User: The target is an HNH endonuclease.

Target sequence: MARRHSKQDPYGDSHGEEEAPAPPPSCWLCGRATGKTIIWHHPVPKSRGGRDVVPMHAICQQTLTLNFTNSELQRHGMDVESLLANPNVRKFVDWVANKDPDFTATLARKKR

Starting minibinder: QEKKLKKALKAFLKTPEGQKEYKKLKKKIKKFLKKLAAEAAGEEIEETEEYMKALEEFANFMTEVQLENILKKKMQQ

Here is the predicted structure of the unmutated complex.
Amino acid sequence: MARRHSKQDPYGDSHGEEEAPAPPPSCWLCGRATGKTIIWHHPVPKSRGGRDVVPMHAICQQTLTLNFTNSELQRHGMDVESLLANPNVRKFVDWVANKDPDFTATLARKKR
Amino acid sequence: QEKKLKKALKAFLKTPEGQKEYKKLKKKIKKFLKKLAAEAAGEEIEETEEYMKALEEFANFMTEVQLENILKKKMQQ
């Protein structure tokens, strides 16, 4: 197991054997499974000591950008419940609940 | 009151003037969403059928939310 670096255990260095593919992570904001495209969002910027990343859909990250300033996002930090208290964010999460995990994800693919 | 606001929005959208304003705002929102997607990709994006369908659905949602916010502001003035 130590020879495969494709899996990291949050408890520290992992030495377990992976016999089945891990399921995709759930989106930090909306709770739906992620699909082919995962945005690894930093709730607290690295320049301010933020080391945490959270998985998100591209459309969910865009929704945060549309509803919050960068300062507000930074102040909320890892507290997703405080973000969901915003009525527009709540409406978005309810609206997106039935969408495919890659809804708008292929939209971010750049032209080659 | 949100129930009254939602009814007012629904009634406004049934009028010809409401449809005109909806289409105008939706056009602006789609342009903005395309700009955001291109910025996230760092270059031009591929406009597949799947992308265009998703853009349409998201734009419809955002347009209704924005119109509701505009009506709410006018009621508060």

Advisor: All structures and binding outcomes here are computed predictions, not measurements.

User: Does the binder's Ile45Tyr variant bind the target more tightly than the starting design?

Advisor: Yes, it is predicted to bind far more tightly and becomes the current lead. Ile45, in a binder loop, rests against target Leu107 and Ala108. Tyrosine keeps no steady contact, and neighboring binder residues let go of target Arg109 and Lys110. These losses don't explain the gain.

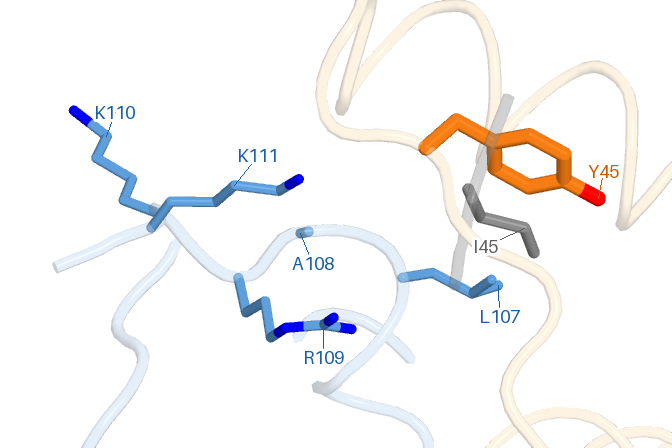
Ile45Tyr is shown with the old side chain gray, the new one orange and target residues Leu107 to Lys111 blue. The close-ups each come from a single predicted structure, whose polar contacts are dashed; only those that persist from model to model count as bonds in the text.

User: Any binding penalty from Asn69Ser?

Advisor: None; it's a predicted bonus, and the substitution is kept. Asn69, on the binder's third helix, hydrogen-bonds to target Asn88, which the shorter serine only grazes. That bond may not repay the cost of taking both amides out of water.

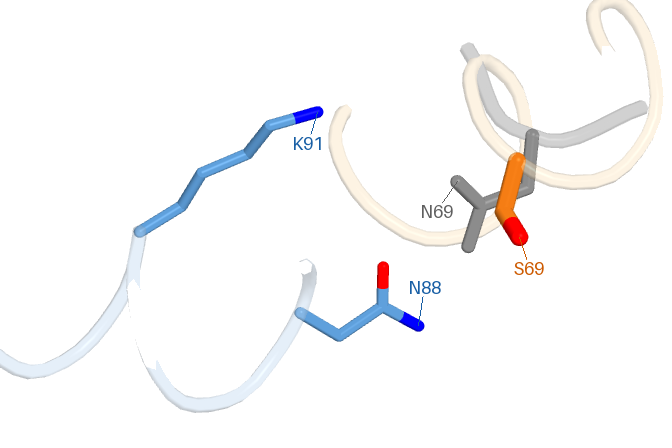
Asn69Ser is shown with target Asn88 and Lys91.

User: Can you tell me how binding shifts, if at all, with Leu55Pro?

Advisor: Predicted binding shifts sharply downward. Leu55 has no lasting target contact, whereas proline meets target Ala105 and Thr106. But proline lacks the backbone NH that a helix relies on, so it probably distorts the third helix, where binder Tyr51 loses its hold on Ala105.

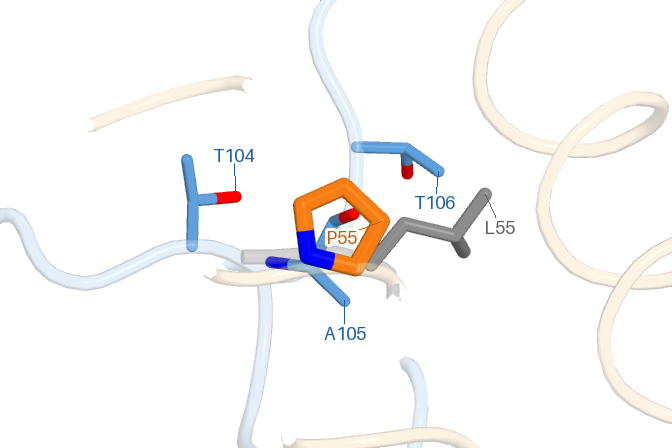
Leu55Pro is shown with target Thr104, Ala105 and Thr106.

User: Evaluate Tyr45Phe against the current lead.

Advisor: It is expected to match the lead, so Tyr45 stays. Removing the hydroxyl takes this loop residue from no steady contact to a faint touch on target Ala108. Either aromatic ring seems to serve.

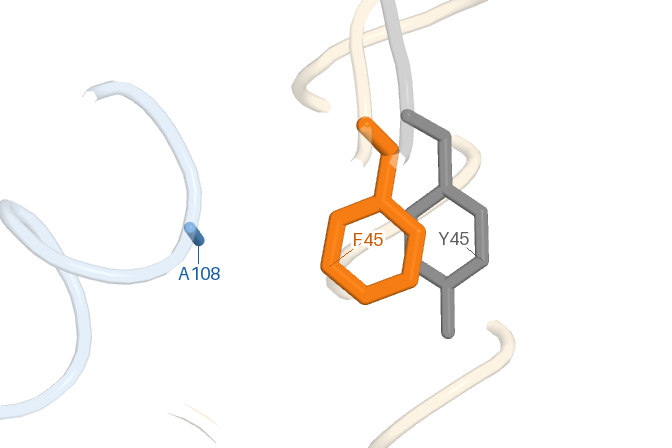
Tyr45Phe is shown with target Ala108.

User: Does the Ala54Phe candidate bind more tightly than the current lead?

Advisor: No; modelled binding is much weaker. Ala54, on the third helix, sits against target Phe103. The ring also reaches target Ile59 and Leu107, but binder Tyr51 and Phe58 lose target Ala105 and Thr63, respectively. Its bulk probably crowds its neighbors out of place.

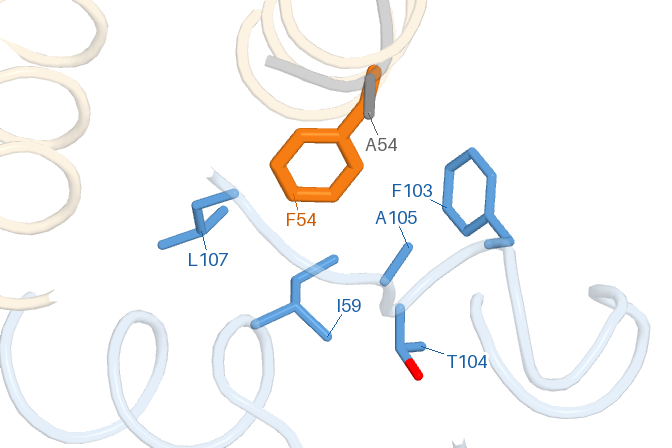
Ala54Phe is shown with target Ile59, Phe103 and Leu107.

User: Any penalty from Phe58Tyr?

Advisor: None; computed binding improves, and this candidate becomes the current lead. On the third helix, either ring nestles among target Ile59, Leu66, Phe92 and Trp95. The added hydroxyl turns a simple contact with target Thr63 into a hydrogen bond, which likely suits this polar spot in a hydrophobic pocket.

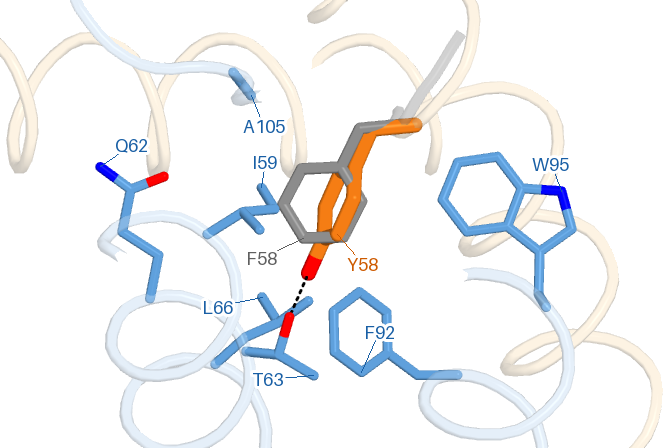
Phe58Tyr is shown with target Ile59, Thr63, Leu66, Phe92 and Trp95.

User: How does binding shift, if at all, with Ala54Ser?

Advisor: It doesn't shift appreciably in the prediction, so Ala54 stays. Both residues lie against target Phe103 and Thr104, suggesting that serine is small enough to fit. The binder's loop gains backbone hydrogen bonds to target Ala108 and Lys110, without evident benefit.

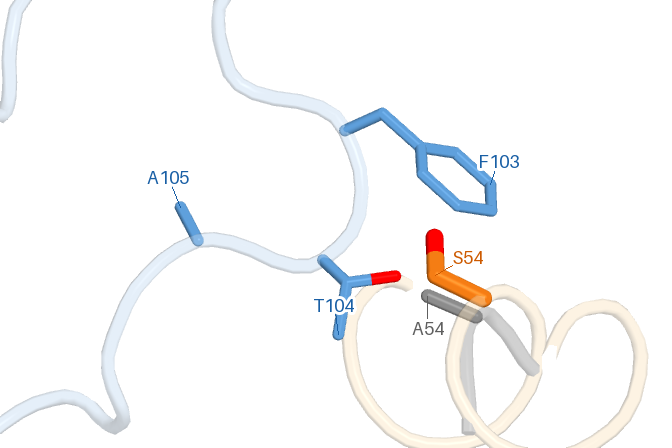
Ala54Ser is shown with target Phe103, Thr104 and Ala105.

User: Evaluate how Ser69Asn affects the current lead.

Advisor: It is predicted to underperform the lead, so Ser69 stays. Asparagine restores the hydrogen bond to target Asn88 in place of serine's light touch. This agrees with the earlier comparison: an extra hydrogen bond need not be an advantage.

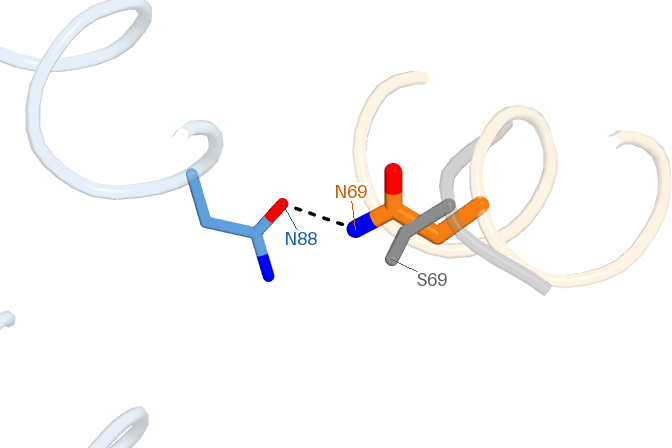
Ser69Asn is shown with target Asn88.

User: Does Phe32Leu make binding tighter?

Advisor: No; predicted binding is far weaker. Phe32, on the binder's second helix, covers target Thr65 and Leu66, while leucine holds no steady contact. Although still hydrophobic, it apparently lacks the ring's reach.

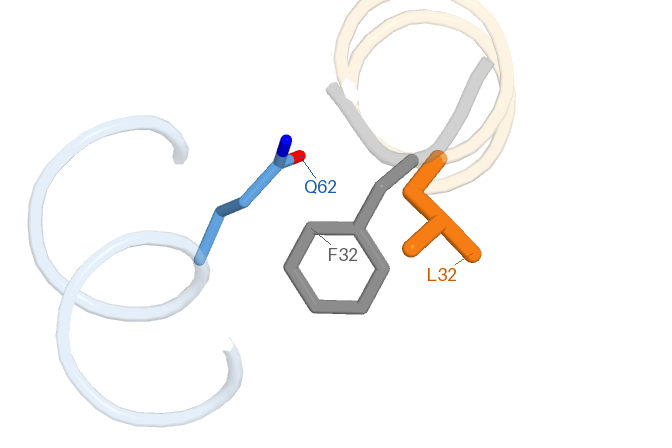
Phe32Leu is shown with target Gln62, the old binder laid onto the new pose.

User: Any binding penalty from Phe61Leu?

Advisor: Yes, a large predicted penalty. Phe61, on the third helix, lies against target Lys91, Phe92 and Trp95. Leucine keeps those partners, but the binder shifts, and its Phe32 and Leu36 leave target Thr65 for other contacts. A flat ring against the target's aromatics may set how the whole binder sits.

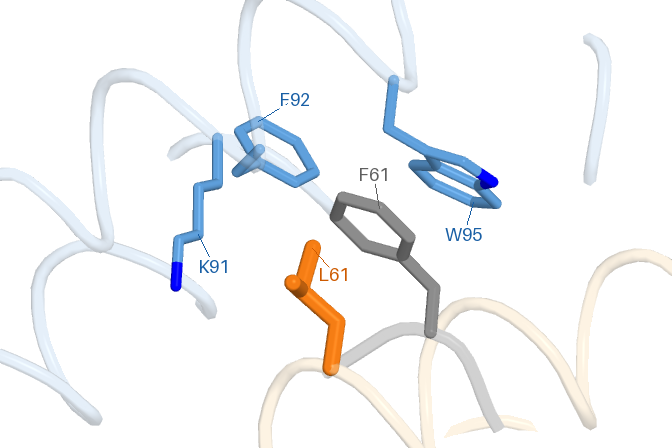
Phe61Leu is shown with target Lys91, Phe92 and Trp95.

User: Can you tell me whether binding shifts with Leu33Gly?

Advisor: Computed binding drops steeply. Leu33, on the second helix, leans on target Gln62. Glycine scarcely reaches it, and binder Leu36 loses target Thr65. Besides removing a packing surface, flexible glycine probably loosens the helix.

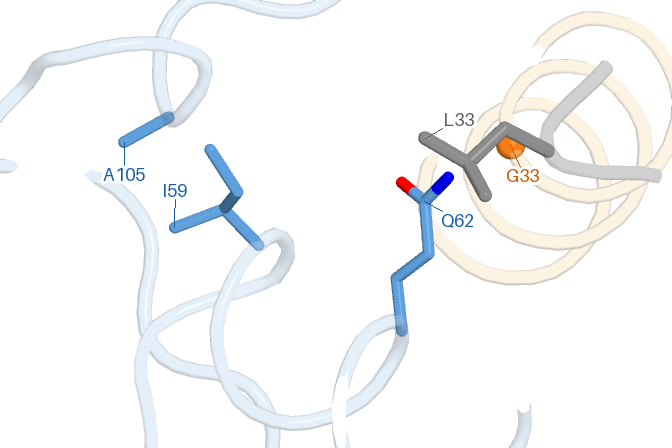
Leu33Gly is shown with target Ile59, Gln62 and Ala105.

User: Evaluate Phe61Ile against the current lead.

Advisor: It is expected to fall far short. Isoleucine retains target Lys91 and Trp95 but loses Phe92, and the binder again moves, giving up contacts with target Thr65. With both aliphatic replacements faring poorly, this position appears to need aromatic shape as well as hydrophobicity.

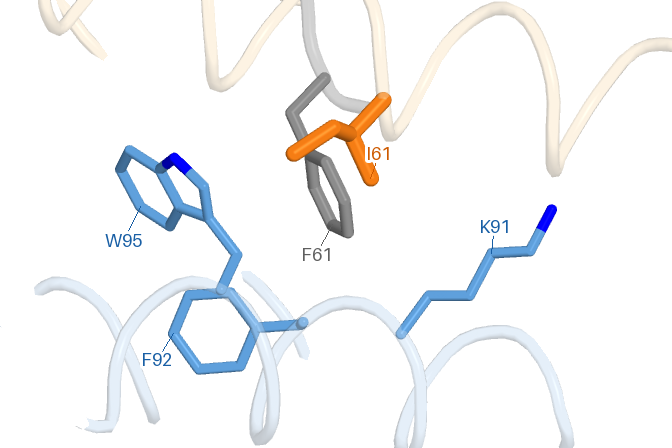
Phe61Ile is shown with target Lys91, Phe92 and Trp95.

User: Does the Tyr22Phe candidate bind more tightly?

Advisor: No, predicted binding is essentially unchanged, and Tyr22 stays. Neither ring steadily engages the target from this part of the second helix, so the hydroxyl seems unimportant. A new contact between binder Glu46 and target Arg109 brings no apparent gain.

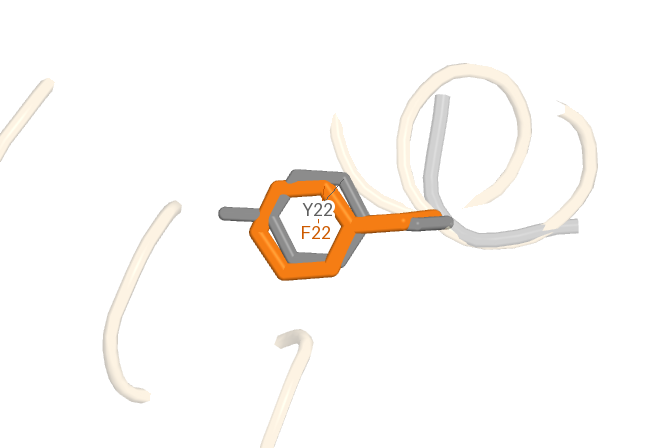
Tyr22Phe is shown with no target residue close enough to draw.

User: Any penalty from Ala41Asp?

Advisor: Yes, a modelled penalty. Ala41, on the second helix, just brushes target Leu107. Aspartate also brushes target Arg109 but forms no salt bridge. An unpaired charge, or the loss of helix-favoring alanine, could account for the cost.

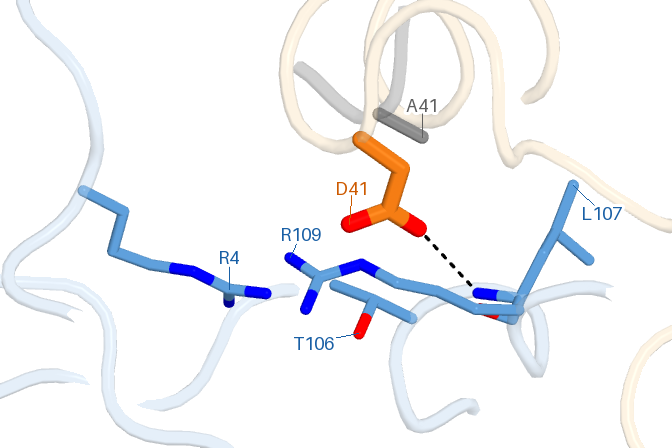
Ala41Asp is shown with target Arg4, Thr106, Leu107 and Arg109.

User: How does binding shift, if at all, with Met62Val?

Advisor: It is predicted to shift strongly downward. Met62 reaches from the third helix to target Phe92. Valine meets target Leu66 instead, and binder Phe32 loses target Thr65. Short and branched, valine probably fills this space poorly, and it is also less at home in a helix.

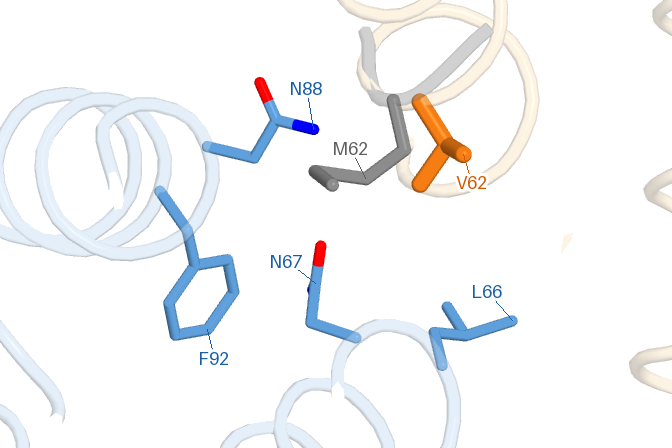
Met62Val is shown with target Leu66, Asn67, Asn88 and Phe92.

User: Evaluate how Glu57Trp compares with the current lead.

Advisor: It is predicted to underperform by a wide margin. Glu57, on the third helix, forms a salt bridge with target Lys99 and rests on target Phe103. Tryptophan trades both for target Trp95, and the binder repositions, pulling its Phe32 off target Thr65 and Leu66. Lost charge and added bulk may both contribute.

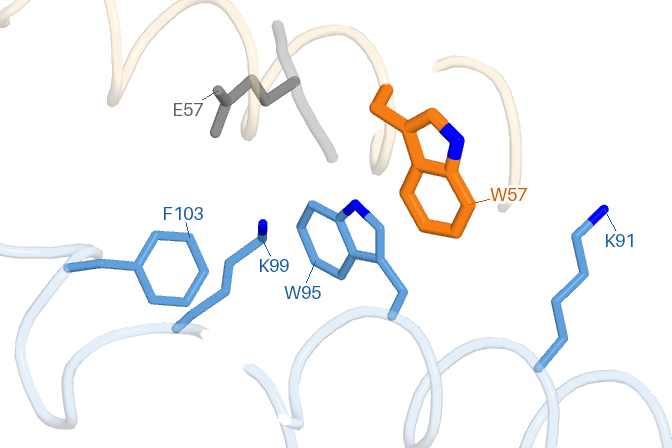
Glu57Trp is shown with target Lys91, Trp95, Lys99 and Phe103.

User: Does the Tyr51Met candidate bind more tightly than the current lead?

Advisor: No; computed binding is weaker. Both side chains extend from the third helix to the target's loop at Ala105, Thr106 and Leu107, so the contacts don't explain the difference. A rigid ring may support that loop better than a flexible chain.

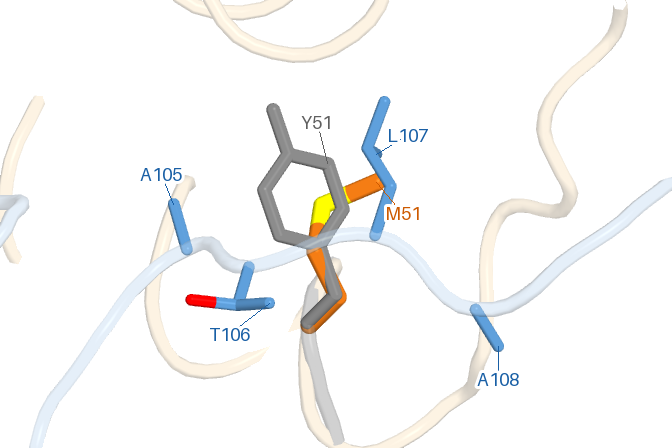
Tyr51Met is shown with target residues Ala105 to Ala108.

User: Any binding penalty from Tyr58Leu?

Advisor: Yes, a heavy one is predicted. Leucine keeps target Ile59 and Trp95 but loses Leu66, Phe92 and the hydrogen bond to Thr63. Binder Met62 picks up target Thr63 and Leu66, yet apparently cannot replace a ring that spans the pocket.

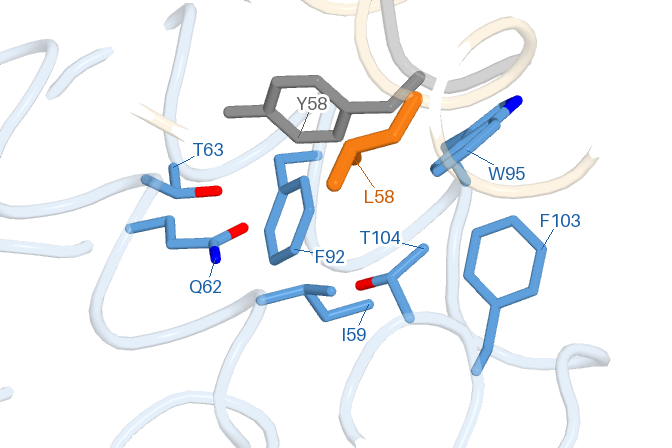
Tyr58Leu is shown with target Ile59, Thr63, Phe92 and Trp95.

User: Which candidate is best overall, and what does this target want from a binder?

Advisor: The best is Ile45Tyr/Phe58Tyr/Asn69Ser, with a confidently modelled interface and far better predicted binding than the starting design.

Final sequence: QEKKLKKALKAFLKTPEGQKEYKKLKKKIKKFLKKLAAEAAGEEYEETEEYMKALEEYANFMTEVQLESILKKKMQQ

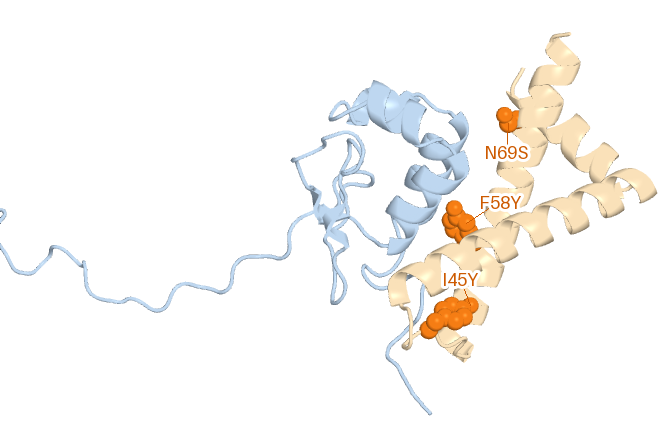
The final complex has the target in pale blue and the binder in pale orange, with the Ile45Tyr/Phe58Tyr/Asn69Ser side chains as orange spheres.

The predictions favor an aromatic core on the binder's third helix. Tyr58 fills the hydrophobic pocket and hydrogen-bonds to target Thr63, Phe61 meets target Phe92 and Trp95, and Tyr51 lines the target's loop. Around them, they favor a small residue at 54, methionine's reach at 62 and glutamate at 57, facing target Lys99. Binder Val65 and Glu68 also engage target Lys91, though neither is varied here.

On the second helix, the predictions favor the large hydrophobic side chains of Phe32 and Leu33. At the margins, they prefer serine to asparagine at 69 and an aromatic ring to isoleucine at 45, though the contacts don't establish why. They disfavor aliphatic replacements for the interface rings, bulk at 54 or 57, aspartate at 41, and helix breakers such as proline at 55 or glycine at 33.